Redesigning a minibinder for a bacterial SocA-like Panacea domain

The surface that the binder covers on this bacterial Antitoxin SocA-like Panacea domain-containing protein is mostly helical, a mixture of aromatic, aliphatic and polar side chains bordered by loops. The binder is a 68-residue miniprotein that meets it with two helices. All structures and binding outcomes described here are computed, and none has been measured.

Target sequence: MVYSAITIANKFIDLAKDKGKYLTNMQLQKMVYIAHGYNLALRGTKLYYEDTRAWNFGPVVPELYEQLRQYGSNEVTKSIGSDNAEELDEDSLEIVKAVYENYKQYSGMQLSNLTHKENTPWSKSWKNNKYGVIPADDIYESYKDNHV

Starting binder: MNLDGLSFKDRVKVFIEEIISQARPDLAEMDKKIDKLLGKNEEAKKKYNKFWEPEWFAEYLELFGDAQ

This is the structural model for those sequences.
Amino acid sequence: MVYSAITIANKFIDLAKDKGKYLTNMQLQKMVYIAHGYNLALRGTKLYYEDTRAWNFGPVVPELYEQLRQYGSNEVTKSIGSDNAEELDEDSLEIVKAVYENYKQYSGMQLSNLTHKENTPWSKSWKNNKYGVIPADDIYESYKDNHV
Amino acid sequence: MNLDGLSFKDRVKVFIEEIISQARPDLAEMDKKIDKLLGKNEEAKKKYNKFWEPEWFAEYLELFGDAQ
């Protein structure tokens, strides 16, 4: 099933909260993107339906960004958007859980650096059409080859 | 890598560990870079985290000098 990026972000917020932890704006933006990349590589389908765009510091989903900008650099303590608790299917949830557990130790800046280096899907779109859409096929190819 | 015969949970685990192992050196290097430039200045780190917006890019260059 394909979800809004906001639904995916809310699941990360809930997972952190269950452990007495909070994620920052930047961590959420990057973790949602990273989960999308794993879902493409492992399942061949998008995790979220919104476009991913190449911004100055990496991949961004503008719709998710708009919901998170009110937090600035602060921790995100509540579910965002007007949506409610949509449940993820089992496989989508497994990917989101795994991304949380393995990437939660990294700062938003580490995740930003990881996702906007040379030879990433971001880099290709940035060179071809600055601020443009990062095609899902490019994200798939990168993660399938074991590169973020 | 051969993921046949593994549960989906185990396939995810193996795949994520492989990607992270390739990324770990870059992540560690970034920590050193941030600490060198910002030290323990939490206010500067908070400001740096706001550089996600396109209009904040010029301030990023002033903080970190030359963008790669």

At the outset, binder helix 1 lies across target Y38, L42 and I95 and extends toward Q110 and L114, while helix 2 touches target F57, Y65, S73 and M109. Edits always refer to binder residues. Each design is built from and compared with the baseline, the best design up to that point.

1. Bearing F8→L/A23→W/L27→A, the binder is predicted to bind with about the same strength. In helix 1, L8 keeps target R43 and D91 but loses E94 and I95, which the phenylalanine reaches. W23 adds target Y106, Q110 and a hydrogen bond with N113 to the existing L114 contact. A27 still touches target Y106 and meets Q110 through a backbone hydrogen bond. Gains and losses may cancel, and the starting design remains the baseline.

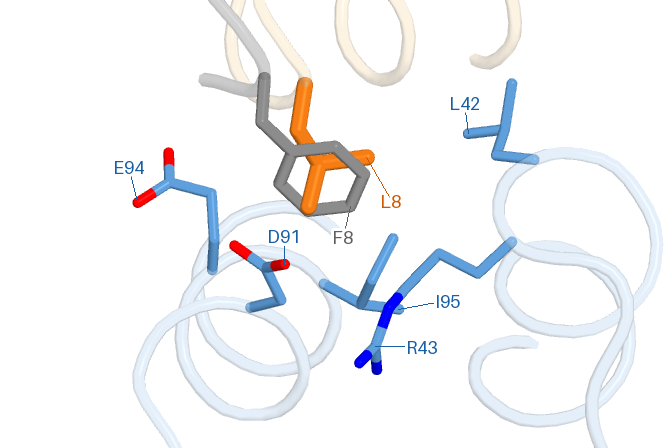
F8→L beside target L42, R43, D91, E94 and I95, with the old side chain in gray, the new one in orange and target residues in blue. These views use one predicted model apiece and draw its polar contacts as dashes; the description keeps to bonds found in a majority of the models.

2. Checked computationally, K9→W/A23→S/L27→I looks like a step down in affinity. In the baseline, these helix 1 residues rest against target E94 (K9), L114 (A23), and Y106 and Q110 (L27). The variant cannot be placed reliably, so its contacts are unknown. Removing a positive charge beside a glutamate could be costly, as could putting a hydroxyl against a leucine, but the edits cannot be separated.

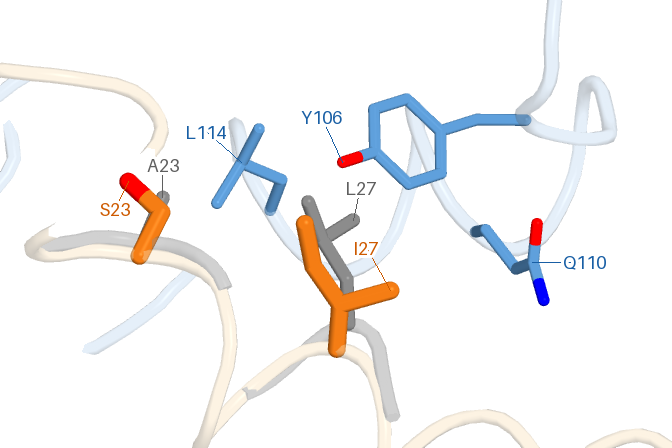
L27→I and A23→S near target Y106, Q110 and L114.

3. According to the model, K46→E/W52→T probably leaves affinity much as it is. Position 46 in helix 2 has no lasting target contact with either charge. W52 only grazes target M26, whereas T52 sits against Y65, and binder W56 now meets M26. The large indole appears dispensable here, but the baseline stands.

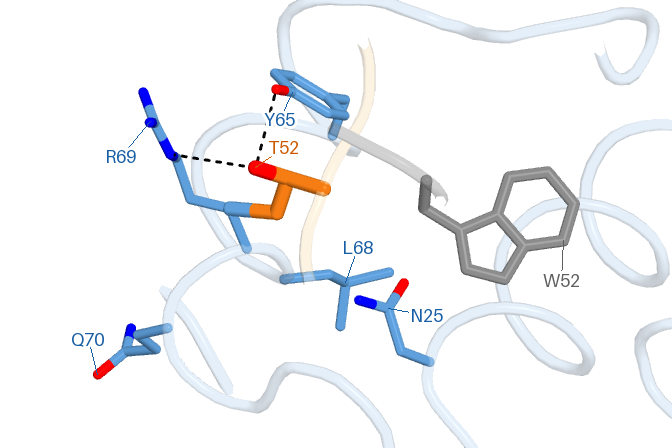
W52→T near target N25, Y65 and R69, with the old binder superimposed on the new pose.

4. The predicted outcome for F15→W/I16→R, relative to the baseline, is a loss. Both sites lie on the hydrophobic face of helix 1, F15 against target Y38, A41, L42 and Y143, and I16 against Y38, A98, V99 and N102. No dependable pose emerges. A larger ring and a long, charged side chain may be hard to accommodate on this largely nonpolar patch.

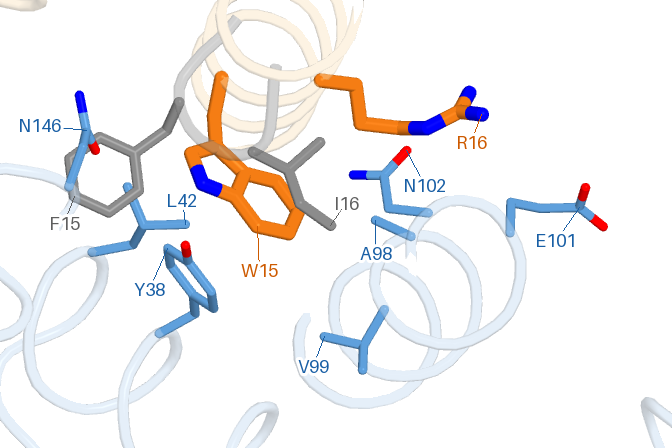
F15→W and I16→R among target Y38, L42, A98, V99 and N102.

5. Following V12→W/I19→H, computed affinity decreases. V12 ordinarily fits against target L42 and I95, and I19 against Y38 and N146. The variant's placement is uncertain, so any explanation is an inference: the indole may be too bulky for a valine site, and the polar imidazole may substitute poorly for isoleucine.

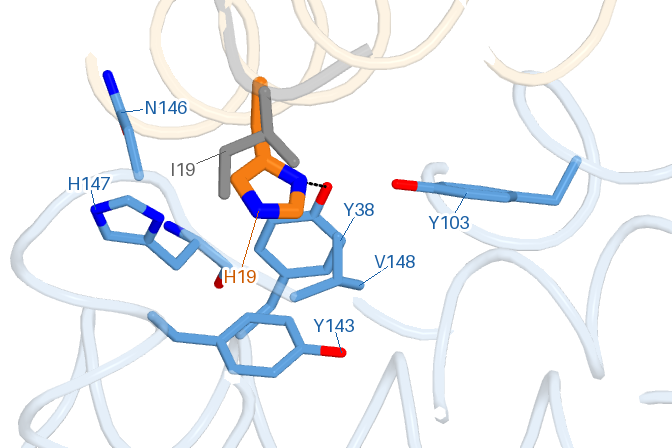
I19→H near target Y38, Y143, N146, H147 and V148.

6. The variant F8→H/Y48→F is predicted to destabilize binding. In the baseline, F8 lies among target R43, D91, E94 and I95, and Y48 in helix 2 covers M109. The new contacts cannot be resolved. Histidine offers less nonpolar surface to target I95 and the carbon atoms of its charged neighbours, although the lost hydroxyl at 48 could also matter.

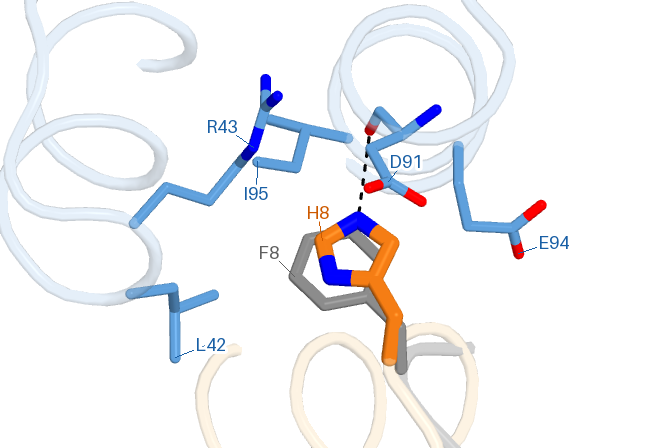
F8→H beside target R43, D91, E94 and I95.

7. With I19→Y/K50→Q/W52→V, the binder is expected to bind about as strongly as the baseline. The original residues meet target Y38 and N146 (I19), S73 (K50) and, marginally, M26 (W52). Because the model settles on no convincing pose for the variant, the tie is weak evidence that these edits are tolerated, and none is kept.

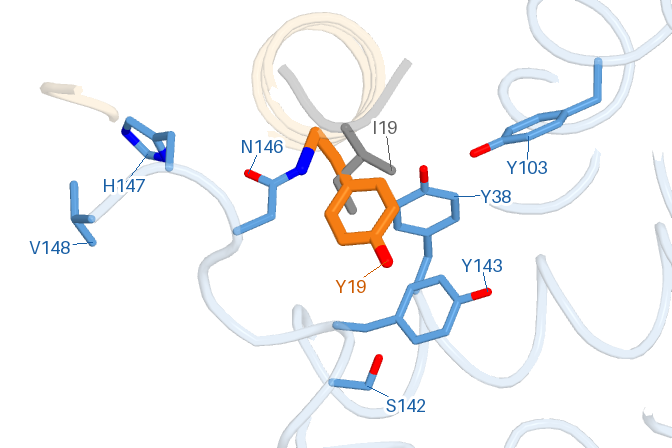
I19→Y near target Y38, Y103, Y143, N146 and H147.

8. Tested in silico, F15→Y/I16→L/Q22→M appears to weaken binding. The edits add a hydroxyl to the ring facing target A41 and L42, move the branch of the side chain facing A98 and V99, and remove the amide that hydrogen-bonds to H147. Any of these could be responsible, and there is no trustworthy pose to distinguish them.

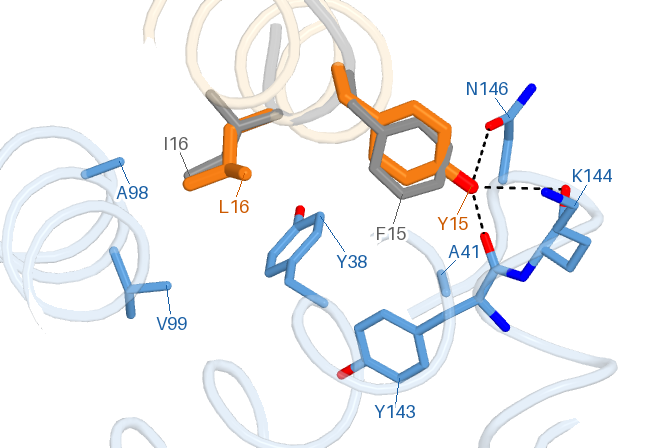
F15→Y and I16→L among target Y38, A41, A98, V99 and Y143.

9. The model suggests that I16→G/W52→F/F57→Y raises affinity. G16 gives up the isoleucine's packing and only brushes target Y38 and N102, while binder I19 gains target Y143, H147 and V148. Removing bulk at 16 may let helix 1 settle differently, which would agree with the losses in designs carrying arginine or leucine there. The helix 2 contacts explain little: F52 still only skims target M26, and binder positions 57 and 60 both lose target F57. No edit is isolated, and all three enter the new baseline.

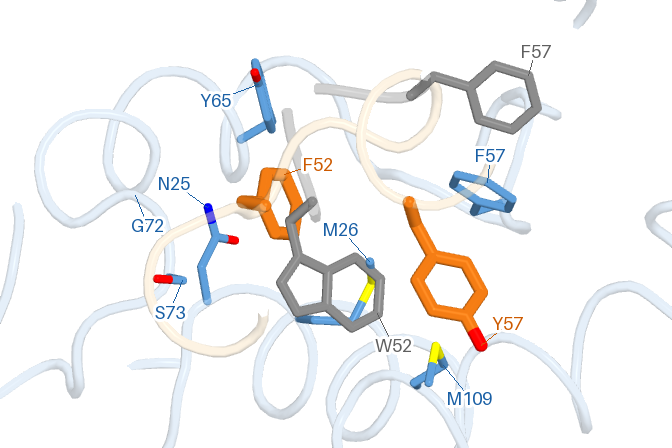
W52→F and F57→Y near target M26, F57, Y65 and M109, with the old binder superimposed on the new pose.

10. For F8→Y/I19→F, the computed result against this baseline is a large loss. F8 adjoins target R43, D91, E94 and I95, and I19 is now surrounded by Y38, Y143, N146, H147 and V148. The variant has no well-defined pose. A rigid ring may crowd the site that isoleucine fills, and the added hydroxyl at 8 may lack room or a partner.

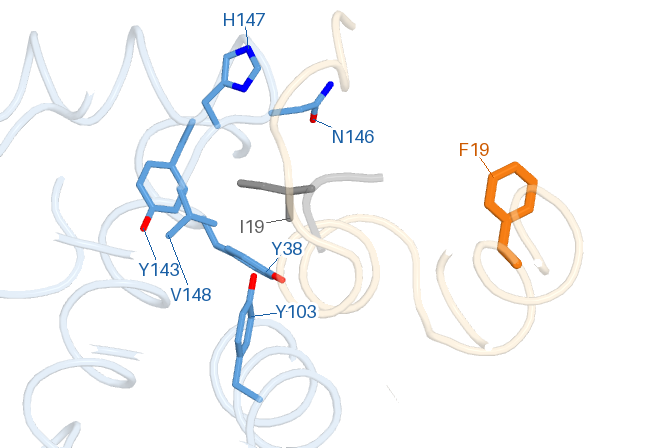
I19→F near target Y38, Y143, N146, H147 and V148, with the variant superimposed on the earlier design's pose.

11. After F15→M/K50→R, predicted affinity is roughly maintained. M15 holds target A41 and L42 but loses the aromatic partners Y38 and Y143, and binder I19 loses Y143, H147 and V148. R50 lies against target S73, as the lysine does. New contacts from binder E59 to target Y131 and from binder Y60 to target P62 may compensate. The baseline is unchanged.

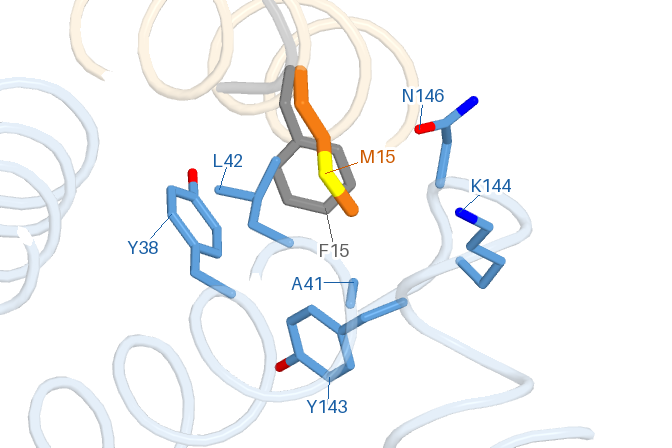
F15→M among target Y38, A41, L42 and Y143.

12. The combination I19→F/E53→D/L63→D is computed to be unfavorable for binding, and its pose is unresolved. In the baseline, E53 scarcely reaches target Y65 and L63 has no persistent contact, whereas I19 is closely packed between target Y38 and the C-terminal residues. Phenylalanine at 19, shared with design 10, is therefore the likeliest cause, though an aspartate at 63 could also disturb helix 2.

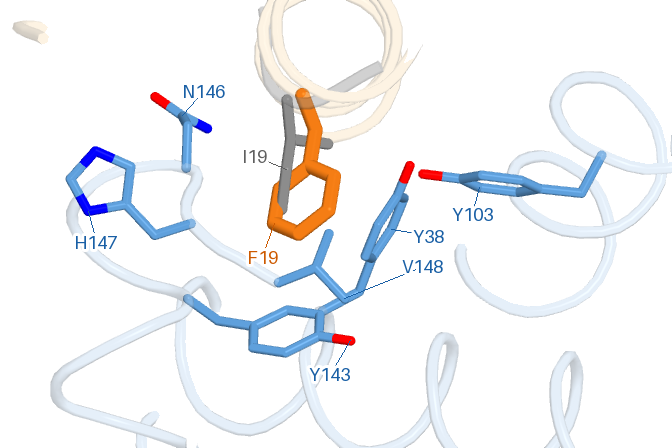
I19→F beside target Y38, Y103, Y143, H147 and V148.

13. Carrying E53→D/W56→F, the binder shows little change in modelled binding strength. D53 is as marginal to target Y65 as the glutamate, and F56 just brushes target N56, where the tryptophan has no stable contact. The pose shifts, bringing binder F51 onto target M26, F57 and V60 while binder M30 loses Q110. The edits are not retained, but the tie suggests that D53 alone does not account for the loss in design 12.

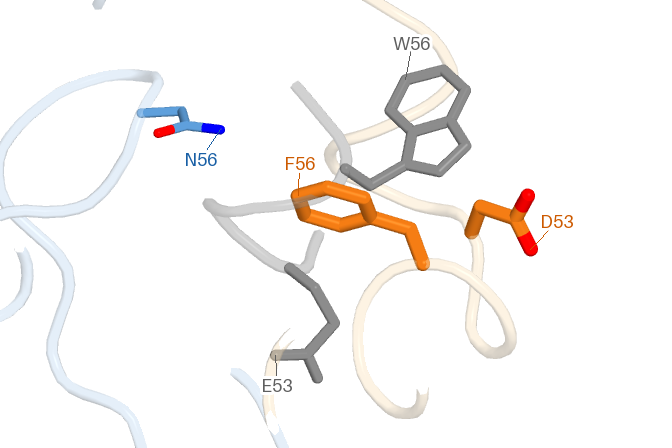
W56→F and E53→D with target N56, the old binder superimposed on the new pose.

14. Evaluated computationally, F8→Q/F15→I/K50→S looks like a severe setback for binding. It removes both phenylalanines from helix 1, one facing target I95 and the other Y38, A41, L42 and Y143, and shortens the side chain beside target S73. The binder cannot be positioned with confidence. Since leucine at 8 and methionine at 15 each appear in neutral designs, the difficulty probably lies less in losing rings than in a polar amide or a short, β-branched replacement.

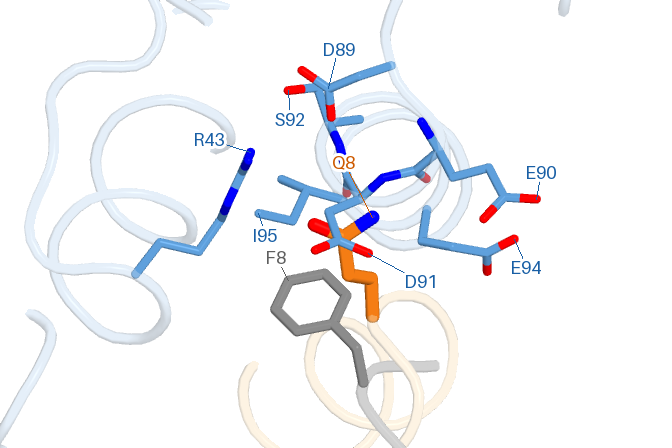
F8→Q near target R43, D91, E94 and I95, with the variant superimposed on the earlier design's pose.

15. In the model, E18→K/Y48→M/E55→Q probably makes little difference to affinity. K18 keeps the contact with target N146 despite the charge reversal, M48 replaces tyrosine on target M109, and Q55 firms up a faint contact with target F57. Position 18 thus seems indifferent to charge, and 48 seems not to require a ring or hydroxyl. The baseline stays.

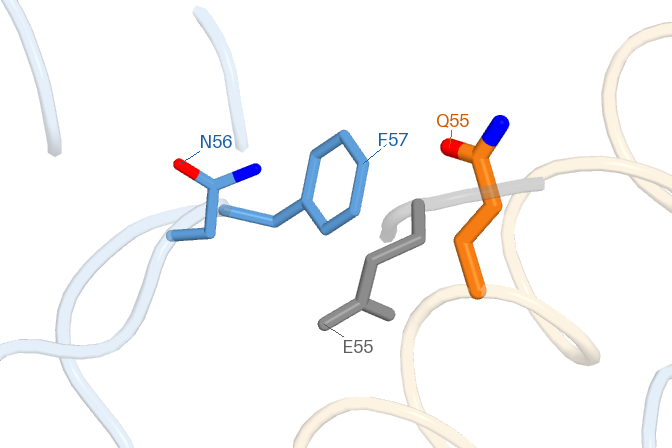
E55→Q beside target N56 and F57.

16. The predicted outcome for P54→D/E55→L/E62→T is a gain. In helix 2, P54 makes no regular contact, but D54 hydrogen-bonds to target S73. L55, like the glutamate, only grazes target F57, and position 62 stays clear of the target. Binder K50 gains hydrogen bonds to target S73 and N74, and binder N49 gains one to the M109 backbone, although binder L27 loses its packing on Q110. Replacing proline may both regularize the helix and supply an acceptor for this polar loop. The edits are untested separately and together form the new baseline.

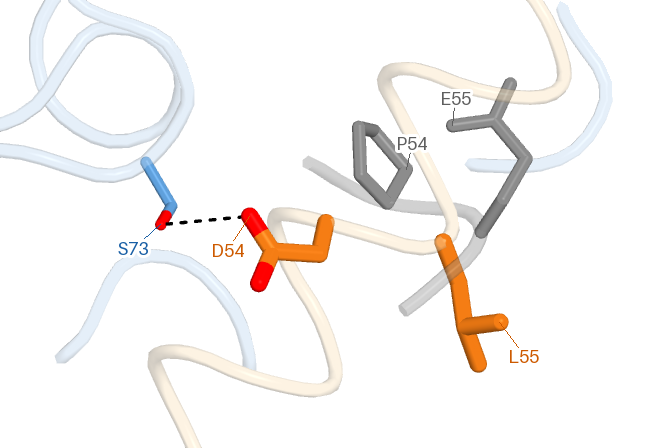
P54→D and E55→L with target S73, the old binder superimposed on the new pose.

17. With V12→A/F15→W/E18→D, expected affinity falls below the baseline's. W15 retains the phenylalanine's partners and adds a hydrogen bond to target N146, with which D18 also forms one. A12, however, loses target I95 and only lightly touches L42 and A98. The new polar bonds may not repay the lost hydrophobic packing, though W15 also appears in the weaker design 4 and could share the responsibility.

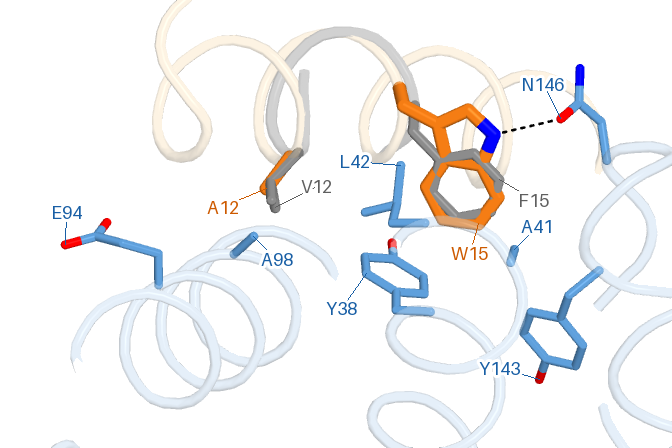
F15→W and V12→A among target Y38, A41, L42, A98, Y143 and N146.

18. The variant M30→P/F52→Y is predicted to stabilize binding. In the current baseline, F52 lies against target M26, F57, M109 and S112; tyrosine preserves these contacts and adds a hydrogen bond to S112. P30 adds target M109 to the methionine's Q110 and N113. Nearby, binder D26 gains target L114 and a backbone hydrogen bond to N113, and binder L27 reaches Y103, while binder I34 and E53 lose M109 and S73, respectively. Proline may reshape this part of helix 1, and the hydroxyl plausibly suits the serine, but their contributions cannot be divided. Both edits are kept.

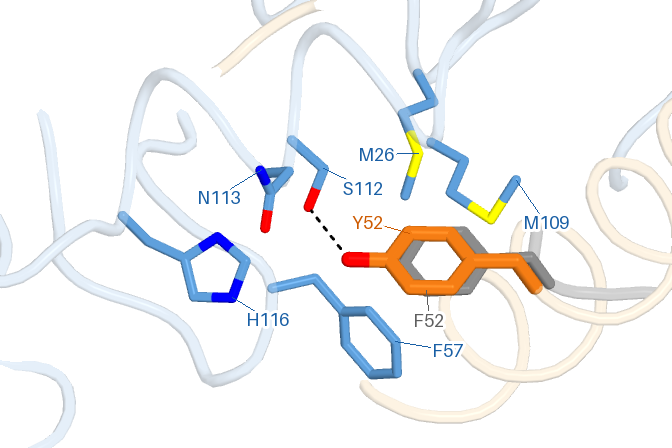
F52→Y among target M26, F57, M109 and S112.

Design 18 is the best overall and is predicted to bind far better than the starting binder, with a confidently modelled interface. Its accumulated edits are I16→G/M30→P/W52→Y/P54→D/E55→L/F57→Y/E62→T.

Final binder: MNLDGLSFKDRVKVFGEEIISQARPDLAEPDKKIDKLLGKNEEAKKKYNKFYEDLWYAEYLTLFGDAQ

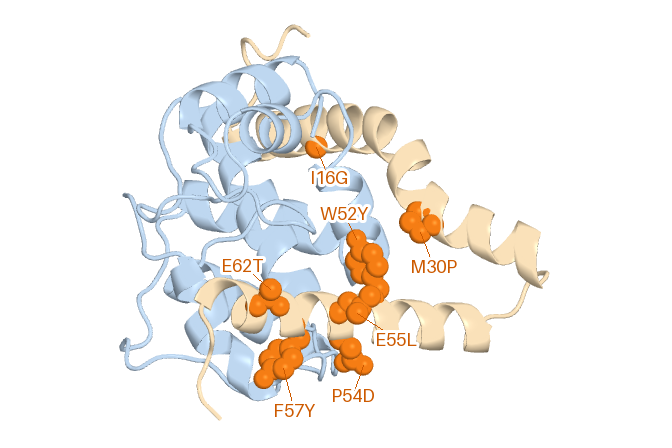
The final complex, with the target in pale blue, the binder in pale orange and side chains that differ from the start as orange spheres.

The predictions favor a hydrophobic face of closely matched size on binder helix 1: phenylalanine at 8 against target I95, valine at 12 against L42 and I95, phenylalanine at 15 against Y38, A41, L42 and Y143, and isoleucine at 19 between Y38 and the target's C-terminus. Leucine at 8 and methionine at 15 appear tolerable, and glycine is the preferred residue among those tried at 16. Further along, binder L27 and P30 cover the target surface from Y103 to L114, and binder D26 and E29 form salt bridges with target K117.

On helix 2, the predictions favor tyrosine at 52, which combines packing on target M26, F57 and M109 with a hydrogen bond to S112, and hydrogen-bonding residues at 50 and 54 for the target loop at S73 and N74. In the final model, binder W56, Y57 and Y60 also gather around target Y65. Since the edits come in groups, the cautions are provisional, but the predictions argue against polar groups at 8, much larger or smaller residues at 12, tryptophan, tyrosine or isoleucine at 15, arginine or leucine at 16, and rings at 19, particularly phenylalanine.